The target is the transcriptional repressor SdpR.

Target sequence: MATLTKDYGKYALLMKALGDETRAKIFDMLSEGEKCACNILEEFNITQPTLSYHMKILCESGLVNSRRDGVWTKYSINKESLDTIKIFFDDINMRFGK

Starting antibody Fv, numbered sequentially along each chain: VH: QVQLKESGPGLVAPSQSLSITCTVSGFFYRPIDVNWVRQPPGKGLEWLGMIGRFGKKYYNSALKSRLSISKDNSKSQVFLKMNSLHTDDTARYYCARKENSALKYWGQGTTLTVSS VL: DIQMTQSPASLSASVGETVTITCRASGNVGNLVAWYQQKQGKSPQLLVYYASRLADGVPSRFSGSGSGTQYSLKINSLQPEDFGSYYCQHYYSGVYTFGGGTKLEIK

Predicted structure:
Amino acid sequence: MATLTKDYGKYALLMKALGDETRAKIFDMLSEGEKCACNILEEFNITQPTLSYHMKILCESGLVNSRRDGVWTKYSINKESLDTIKIFFDDINMRFGK
Amino acid sequence: QVQLKESGPGLVAPSQSLSITCTVSGFFYRPIDVNWVRQPPGKGLEWLGMIGRFGKKYYNSALKSRLSISKDNSKSQVFLKMNSLHTDDTARYYCARKENSALKYWGQGTTLTVSS
Amino acid sequence: DIQMTQSPASLSASVGETVTITCRASGNVGNLVAWYQQKQGKSPQLLVYYASRLADGVPSRFSGSGSGTQYSLKINSLQPEDFGSYYCQHYYSGVYTFGGGTKLEIK
């Protein structure tokens, strides 16, 4: 098997972004499709600034895309980044199970 | 095929407490969220409250002092408790699940009659 | 607290007609408005969300519109199965508020 060049810095960044209970829950919510900050905030006992902090981490990691829609910011999963984490774990699992 | 089913006591005396259970089926691995809505005979819909997928609760401000919503994710059940019942609380009680800020999935409802 | 004033309270129409039901919110609360149909003895069914988006399986003769404080549900070319009650509903910050309802009866 040809050895792929791995970006452990990118893997670590993506995993750190999900390494928080609130951010894991937010990411799971986005599996249902694009959501505004208001839809996300209604599920948590946190302030708007605290939500913005979490979304900044998710967006800067590349796991979540944001776009402005009028006065609302909307968020969605970045499929490519999600696939990166999945492929990393799938590769480990394949080699480990041999 | 999300399905919701309400179950409750049917008939309760005034001043007593109500407990209604909403059982959610057809999609199990996600945390459940439920809204409660009631409809008195021949009248319109009244939203009572909700519990979000992660436990945050919202209540109709007019009824907040008498309402309590809780859930058990492991059993896929949500519970509505209402204290100090009046005859005006006679209604059909629905549980419903939101999607896109609207109530997409509805149970068939269960009737509560409050009468001495 | 947002109030939703729905009108008319009742409406008679014939099959094939076009009808419009309106809701006015007591304040400008955005486009988080839904419309529901309820047939006698049945649970409500979602027709429209986000003011203008049709729910899955809803016929294209239904349409929602509006902005600010004024919202409408239009039913083109009424069919026999369209008679029943209709409710608007506003969502704001975890709280839902229903309009008073409109009973649509066959003429």

All structures here are computed, and whether a change strengthens, weakens or preserves binding is likewise predicted, not measured.

## Round 1

With heavy-chain Y58H + light-chain V95I, predicted binding is essentially unaffected, and the starting design remains the current lead. In CDR-H2, histidine keeps tyrosine's hydrogen bond to the backbone of target E42, so either polar ring seems to serve. Light-chain position 95 makes no stable contact before or after.

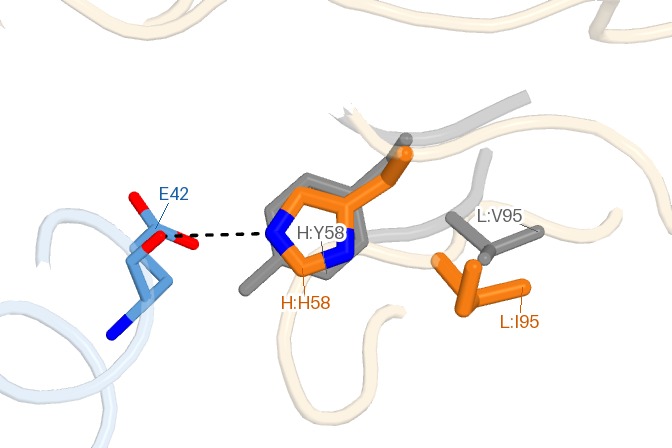
Heavy-chain Y58H + light-chain V95I with target E42; close-ups show old side chains in gray, new ones in orange and target residues in blue. Dashes in these pictures mark polar contacts in a single prediction; the text goes by what most predictions agree on, which may be fewer bonds.

## Round 2

The heavy-chain K56Y variant is a weaker predicted binder than the current lead. The CDR-H2 lysine lies against target E43, F44 and N45 and hydrogen-bonds to the F44 backbone. The variant cannot be placed reliably, so a poor fit for the bulky ring is only a guess.

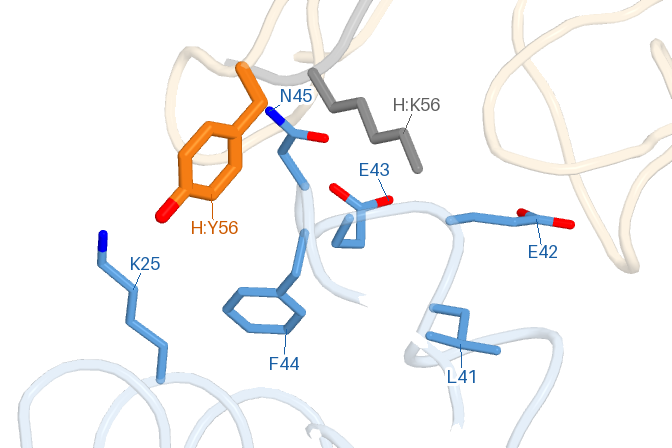
Heavy-chain K56Y with target K25 and L41 through N45.

## Round 3

With light-chain Y50F, the binder is expected to hold the target about as firmly, and the lead stands. This CDR-L2 tyrosine only grazes target N39, and phenylalanine makes no lasting contact. The hydroxyl apparently contributes little at this stage.

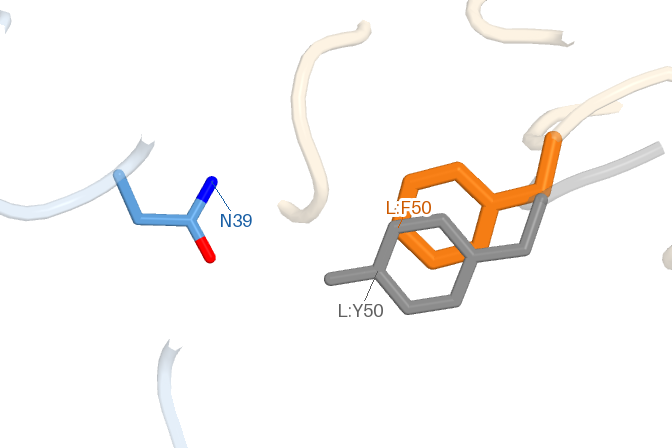
Light-chain Y50F near target N39.

## Round 4

Under heavy-chain F54E + light-chain Y91H, predicted binding suffers badly. Heavy-chain F54, in CDR-H2, nestles among target K25, M29, E43 and F44, while light-chain Y91, in CDR-L3, hydrogen-bonds to target E42. No dependable pose emerges. A carboxylate probably suits that largely greasy patch poorly, but either replacement could be responsible.

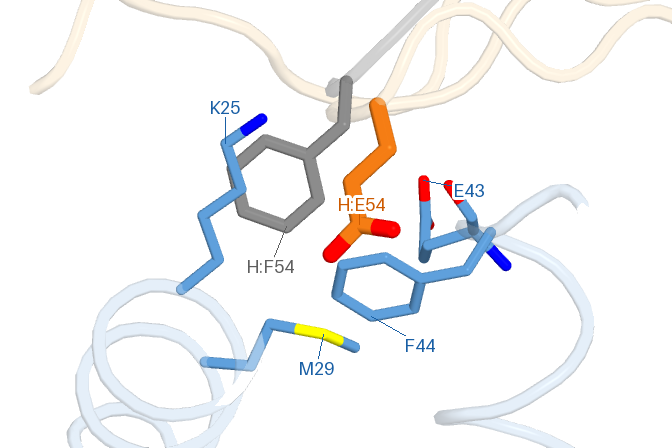
Heavy-chain F54E, laid onto the earlier design's pose, with target K25, M29, E43 and F44.

## Round 5

The heavy-chain R53A variant is predicted to bind more weakly than the current lead. This CDR-H2 arginine forms salt bridges with target E32 and E43 and rests against M29. Alanine has neither the charge nor the reach, which may be why its pose is uncertain.

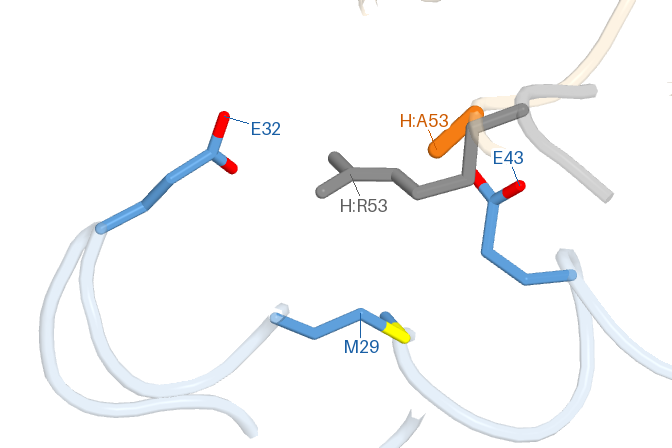
Heavy-chain R53A with target M29, E32 and E43.

## Round 6

With heavy-chain R53A + F54M, the modelled hold on the target is far weaker, again with no trustworthy pose. The drop exceeds that of R53A alone, so F54M appears to add its own cost. Flexible methionine may be a poor substitute for a flat ring against target M29 and F44.

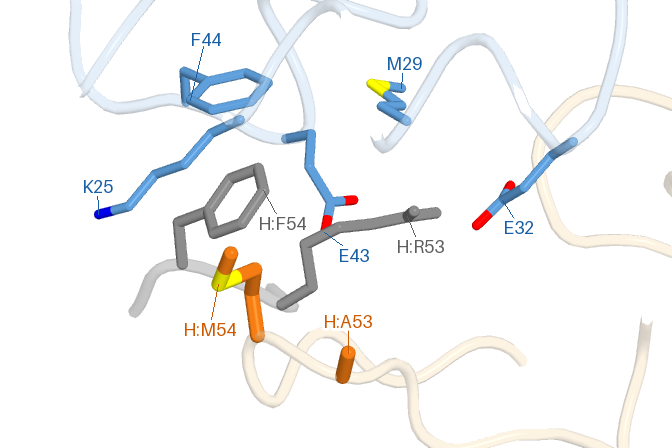
Heavy-chain R53A + F54M with target K25, M29, E32, E43 and F44.

## Round 7

On light-chain Y91F, predicted binding improves, and this variant becomes the current lead. Removing the hydroxyl ends a hydrogen bond to target E42, leaving the ring just brushing N39 and E42. However, light-chain Y96 now bonds to E42. Perhaps it is the better-placed donor, although the contacts do not fully explain the gain.

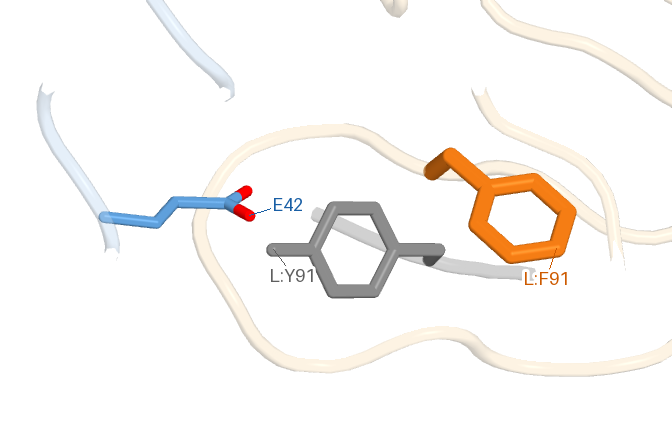
Light-chain Y91F beside target E42.

## Round 8

The heavy-chain G52S + light-chain Y92F variant is a weaker predicted binder than the current lead. The CDR-H2 serine gains a hydrogen bond to target E43, and the CDR-L3 phenylalanine adds target C38 to its packing against W72. Yet heavy-chain R53 and K56 lose backbone-mediated bonds to target E43 and F44 while forming others. The serine may disturb its loop, but neither replacement is isolated.

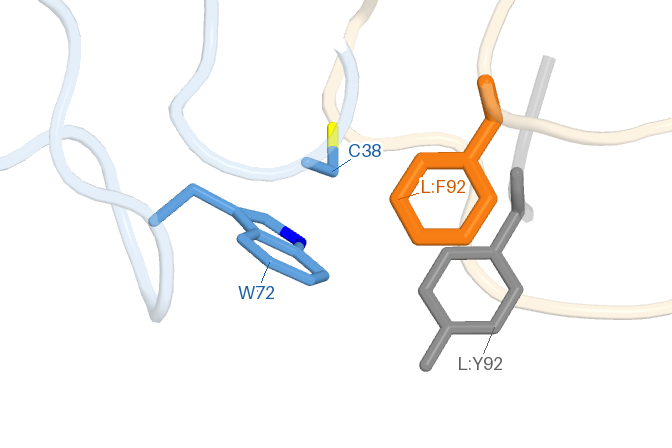
Light-chain Y92F with target C38 and W72.

## Round 9

With heavy-chain Y58H + N100D, the binder is expected to grip more firmly, and both carry forward. Histidine again preserves the bond to the target E42 backbone. In CDR-H3, asparagine skims target E34, whereas aspartate has no steady partner. Light-chain R53 also moves away from the like-charged target R67. That relief may help, but the credit cannot be assigned.

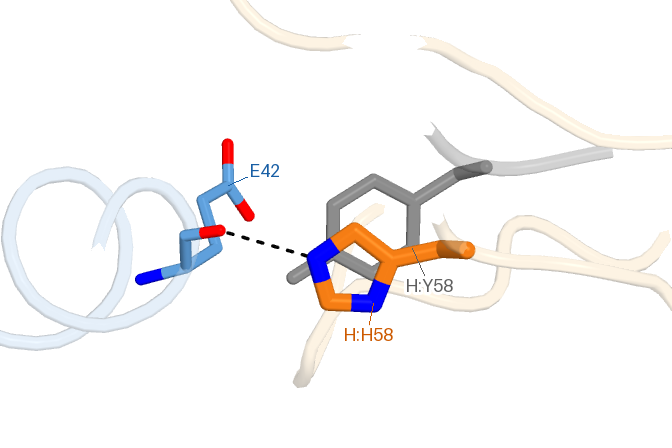
Heavy-chain Y58H beside target E42.

## Round 10

With light-chain G30L, predicted binding suffers. This CDR-L1 position keeps its backbone hydrogen bond to target W72, and leucine adds packing there, but light-chain Y92 loses its own contact with W72. In this setting, leucine may simply displace a useful neighbor.

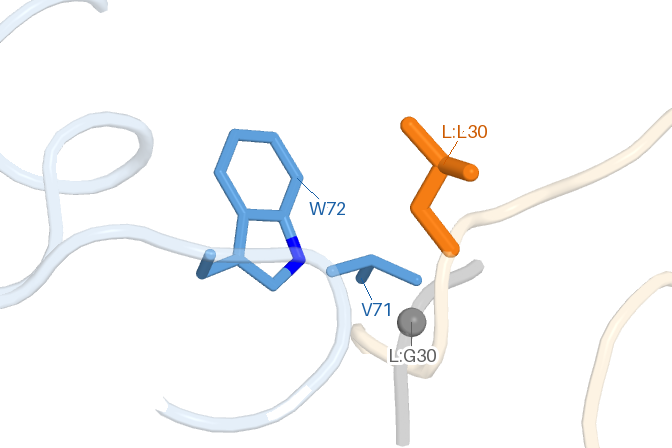
Light-chain G30L with target V71 and W72.

## Round 11

The variant combining heavy-chain G52K with light-chain V29A + F91L is a much weaker predicted binder. The original residues make only glancing contacts: heavy-chain G52 with target E43, light-chain V29 with W72, and light-chain F91 with N39 and E42. The new pose is unresolved. Lysine might crowd a site that held glycine, but the three effects cannot be separated.

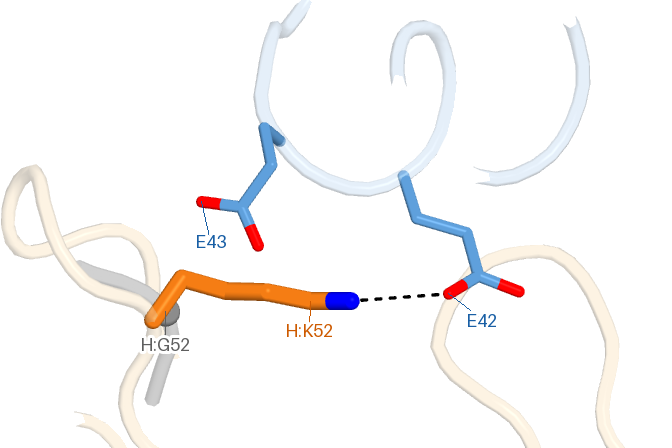
Heavy-chain G52K with target E42 and E43.

## Round 12

With light-chain S93N, the computed hold is about as firm as before, and the lead is unchanged. Neither small polar residue at this CDR-L3 position engages the target, consistent with a tolerant site.

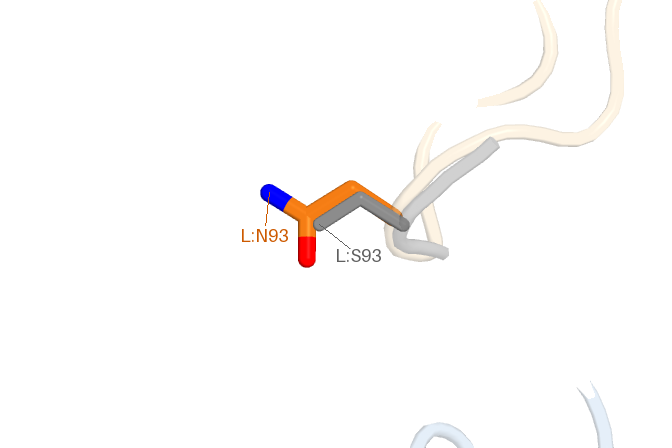
Light-chain S93N, with no target residue close enough to draw.

## Round 13

Under heavy-chain K56V + S101T and light-chain G30L, predicted binding improves, and all three enter the current lead. Valine still packs against target E43 and F44, though lysine's hydrogen bond is gone. In CDR-H3, threonine gives up serine's bond to target N39, which heavy-chain K98 now engages.

Leucine covers both target V71 and W72, while light-chain Y50 gains packing on W72 and a bond to the target D69 backbone. This broader grip plausibly helps. Since G30L alone scored as a loss, its value appears to depend on its company.

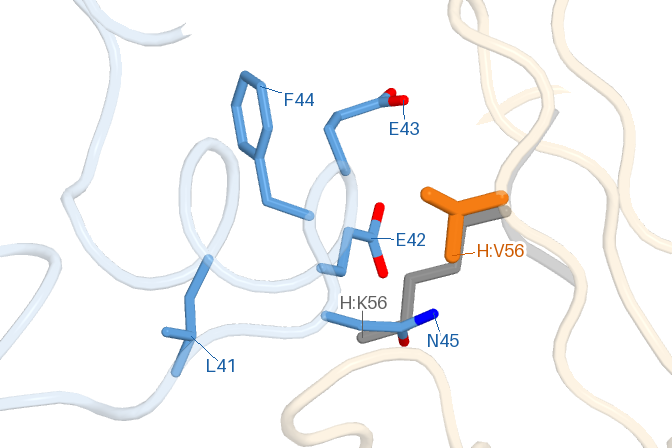
Heavy-chain K56V with target L41 through N45.

## Round 14

The heavy-chain D33E + light-chain V95I variant is a stronger predicted binder and becomes the current lead. In CDR-H1, aspartate sits close to the like-charged target E43. The longer glutamate only brushes it, perhaps because its charge can turn away. Isoleucine, like valine, makes no steady contact. Elsewhere, heavy-chain D100 gains a salt bridge with target K74, and light-chain Y50 bonds to the target V71 backbone. D33E is the likelier contributor but is not tested alone.

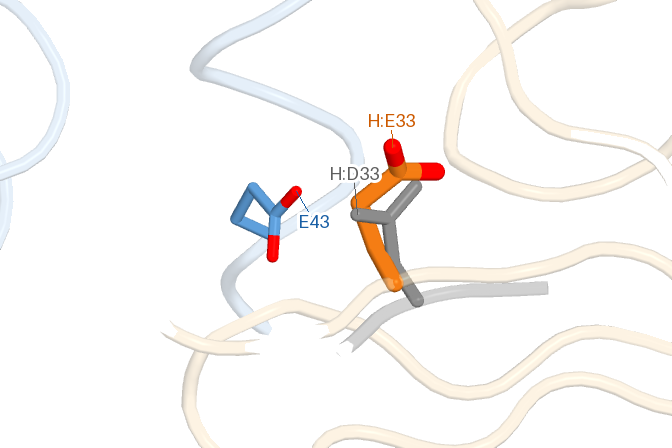
Heavy-chain D33E near target E43.

## Round 15

With light-chain Y92F + G94A, the binder is predicted to hold less firmly. By now light-chain Y92 packs against target L41 and W72 and hydrogen-bonds to Q48; phenylalanine retains only the W72 contact. Alanine, like glycine, just skims target E42. Light-chain Y50 also loses two bonds to the target backbone. The missing hydroxyl is a reasonable suspect, though G94A may share the blame.

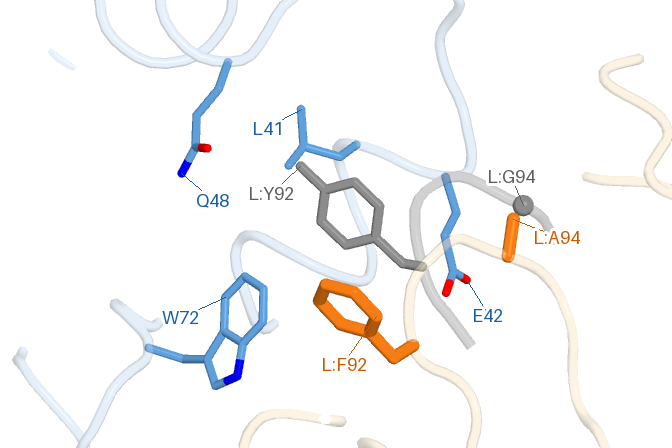
Light-chain Y92F + G94A with target L41, E42, Q48 and W72.

## Round 16

On heavy-chain R53L, predicted binding suffers. Leucine preserves the packing against target M29 and E43 and the backbone hydrogen bond to E43, but forfeits the salt bridges with E32 and E43. Together with R53A, this suggests that the charge matters, despite the nearby positive target K35.

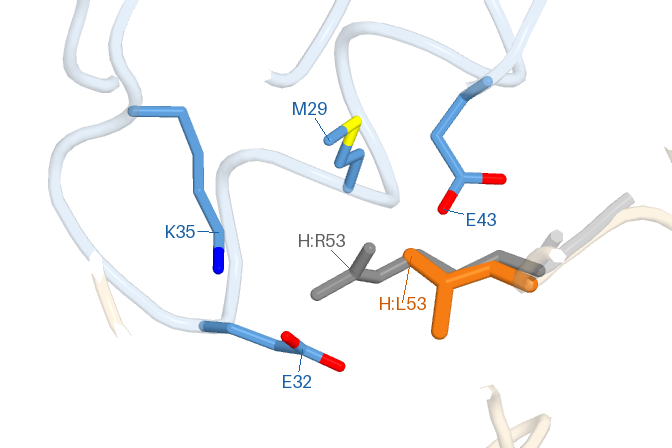
Heavy-chain R53L with target M29, E32, K35 and E43.

## Round 17

The heavy-chain R53K + light-chain F91L variant is expected to bind more weakly than the current lead. Lysine keeps the salt bridge with target E32 but loses the one with E43 and the packing against M29. Arginine's broad guanidinium seems better able to span both acids. Leucine also gives up phenylalanine's packing against target C38 and E42, so both replacements may cost something.

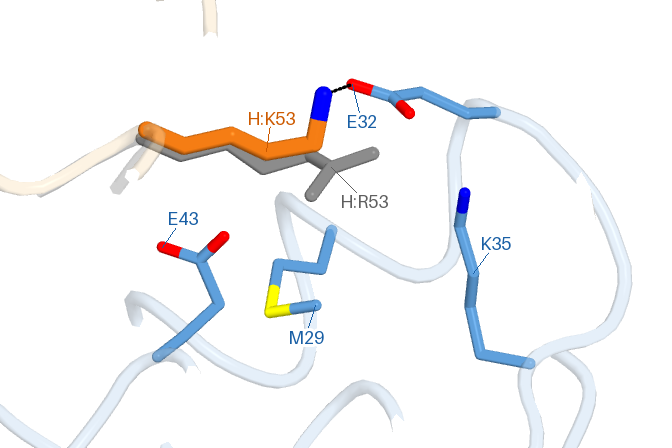
Heavy-chain R53K with target M29, E32, K35 and E43.

## Round 18

With heavy-chain F54N + light-chain Y50S, the modelled grip is far weaker. Heavy-chain position 54 makes a backbone hydrogen bond to target E43 but no longer packs against K25, M29 and F44. Serine loses tyrosine's packing on target W72 and its bonds to the D69, V71 and W72 backbone. Two aromatic anchors vanish together, and their shares of the loss are unknown.

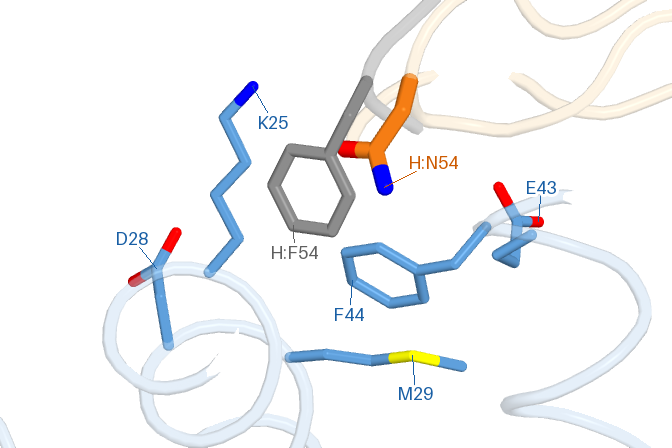
Heavy-chain F54N with target K25, D28, M29, E43 and F44.

## What the target favors

The best design is the round 14 lead, predicted to bind far better than the start. It carries heavy-chain D33E + K56V + Y58H + N100D + S101T and light-chain G30L + Y91F + V95I.

Final sequence: VH: QVQLKESGPGLVAPSQSLSITCTVSGFFYRPIEVNWVRQPPGKGLEWLGMIGRFGVKHYNSALKSRLSISKDNSKSQVFLKMNSLHTDDTARYYCARKEDTALKYWGQGTTLTVSS VL: DIQMTQSPASLSASVGETVTITCRASGNVLNLVAWYQQKQGKSPQLLVYYASRLADGVPSRFSGSGSGTQYSLKINSLQPEDFGSYYCQHFYSGIYTFGGGTKLEIK

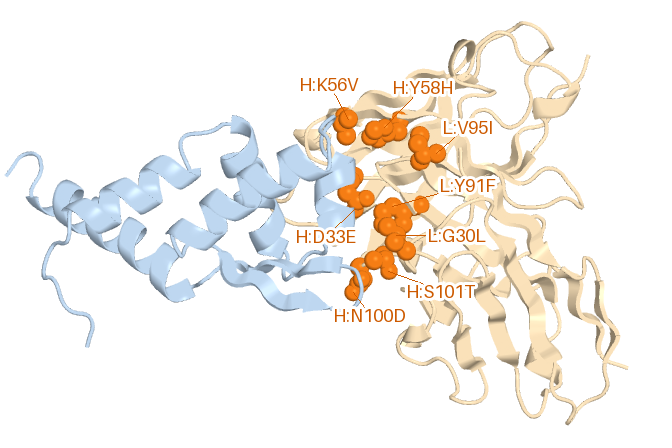
The whole final complex, with the target in pale blue, the binder in pale orange and side chains that differ from the start as orange spheres.

The predictions favor positive and hydrogen-bonding partners for the target's helical acids. Heavy-chain R53 bridges target E32 and E43, and heavy-chain R30 adds a second salt bridge to E32. Target E42 is held by heavy-chain K98, light-chain Y96 and a polar ring at heavy-chain 58. Beside this network, phenylalanine at heavy-chain 54 covers target M29 and F44, and phenylalanine is preferred over tyrosine at light-chain 91.

Around target W72, the models favor hydrophobic packing from light-chain L30, L32, Y50 and Y92, with L30 accepted only alongside other replacements. In the final pose, the two tyrosines also hydrogen-bond to the target backbone and to target Q48, respectively. Complementary charges complete this side: heavy-chain D100 with target K74, and light-chain R53 with target D69.

The predictions argue against replacing heavy-chain R53 or placing tyrosine at heavy-chain 56. From combined replacements only, they also disfavor losing the ring at heavy-chain 54, enlarging heavy-chain G52, shrinking light-chain F91 or Y50, and removing the hydroxyl of light-chain Y92. Light-chain positions 93 and 95 appear to tolerate conservative changes.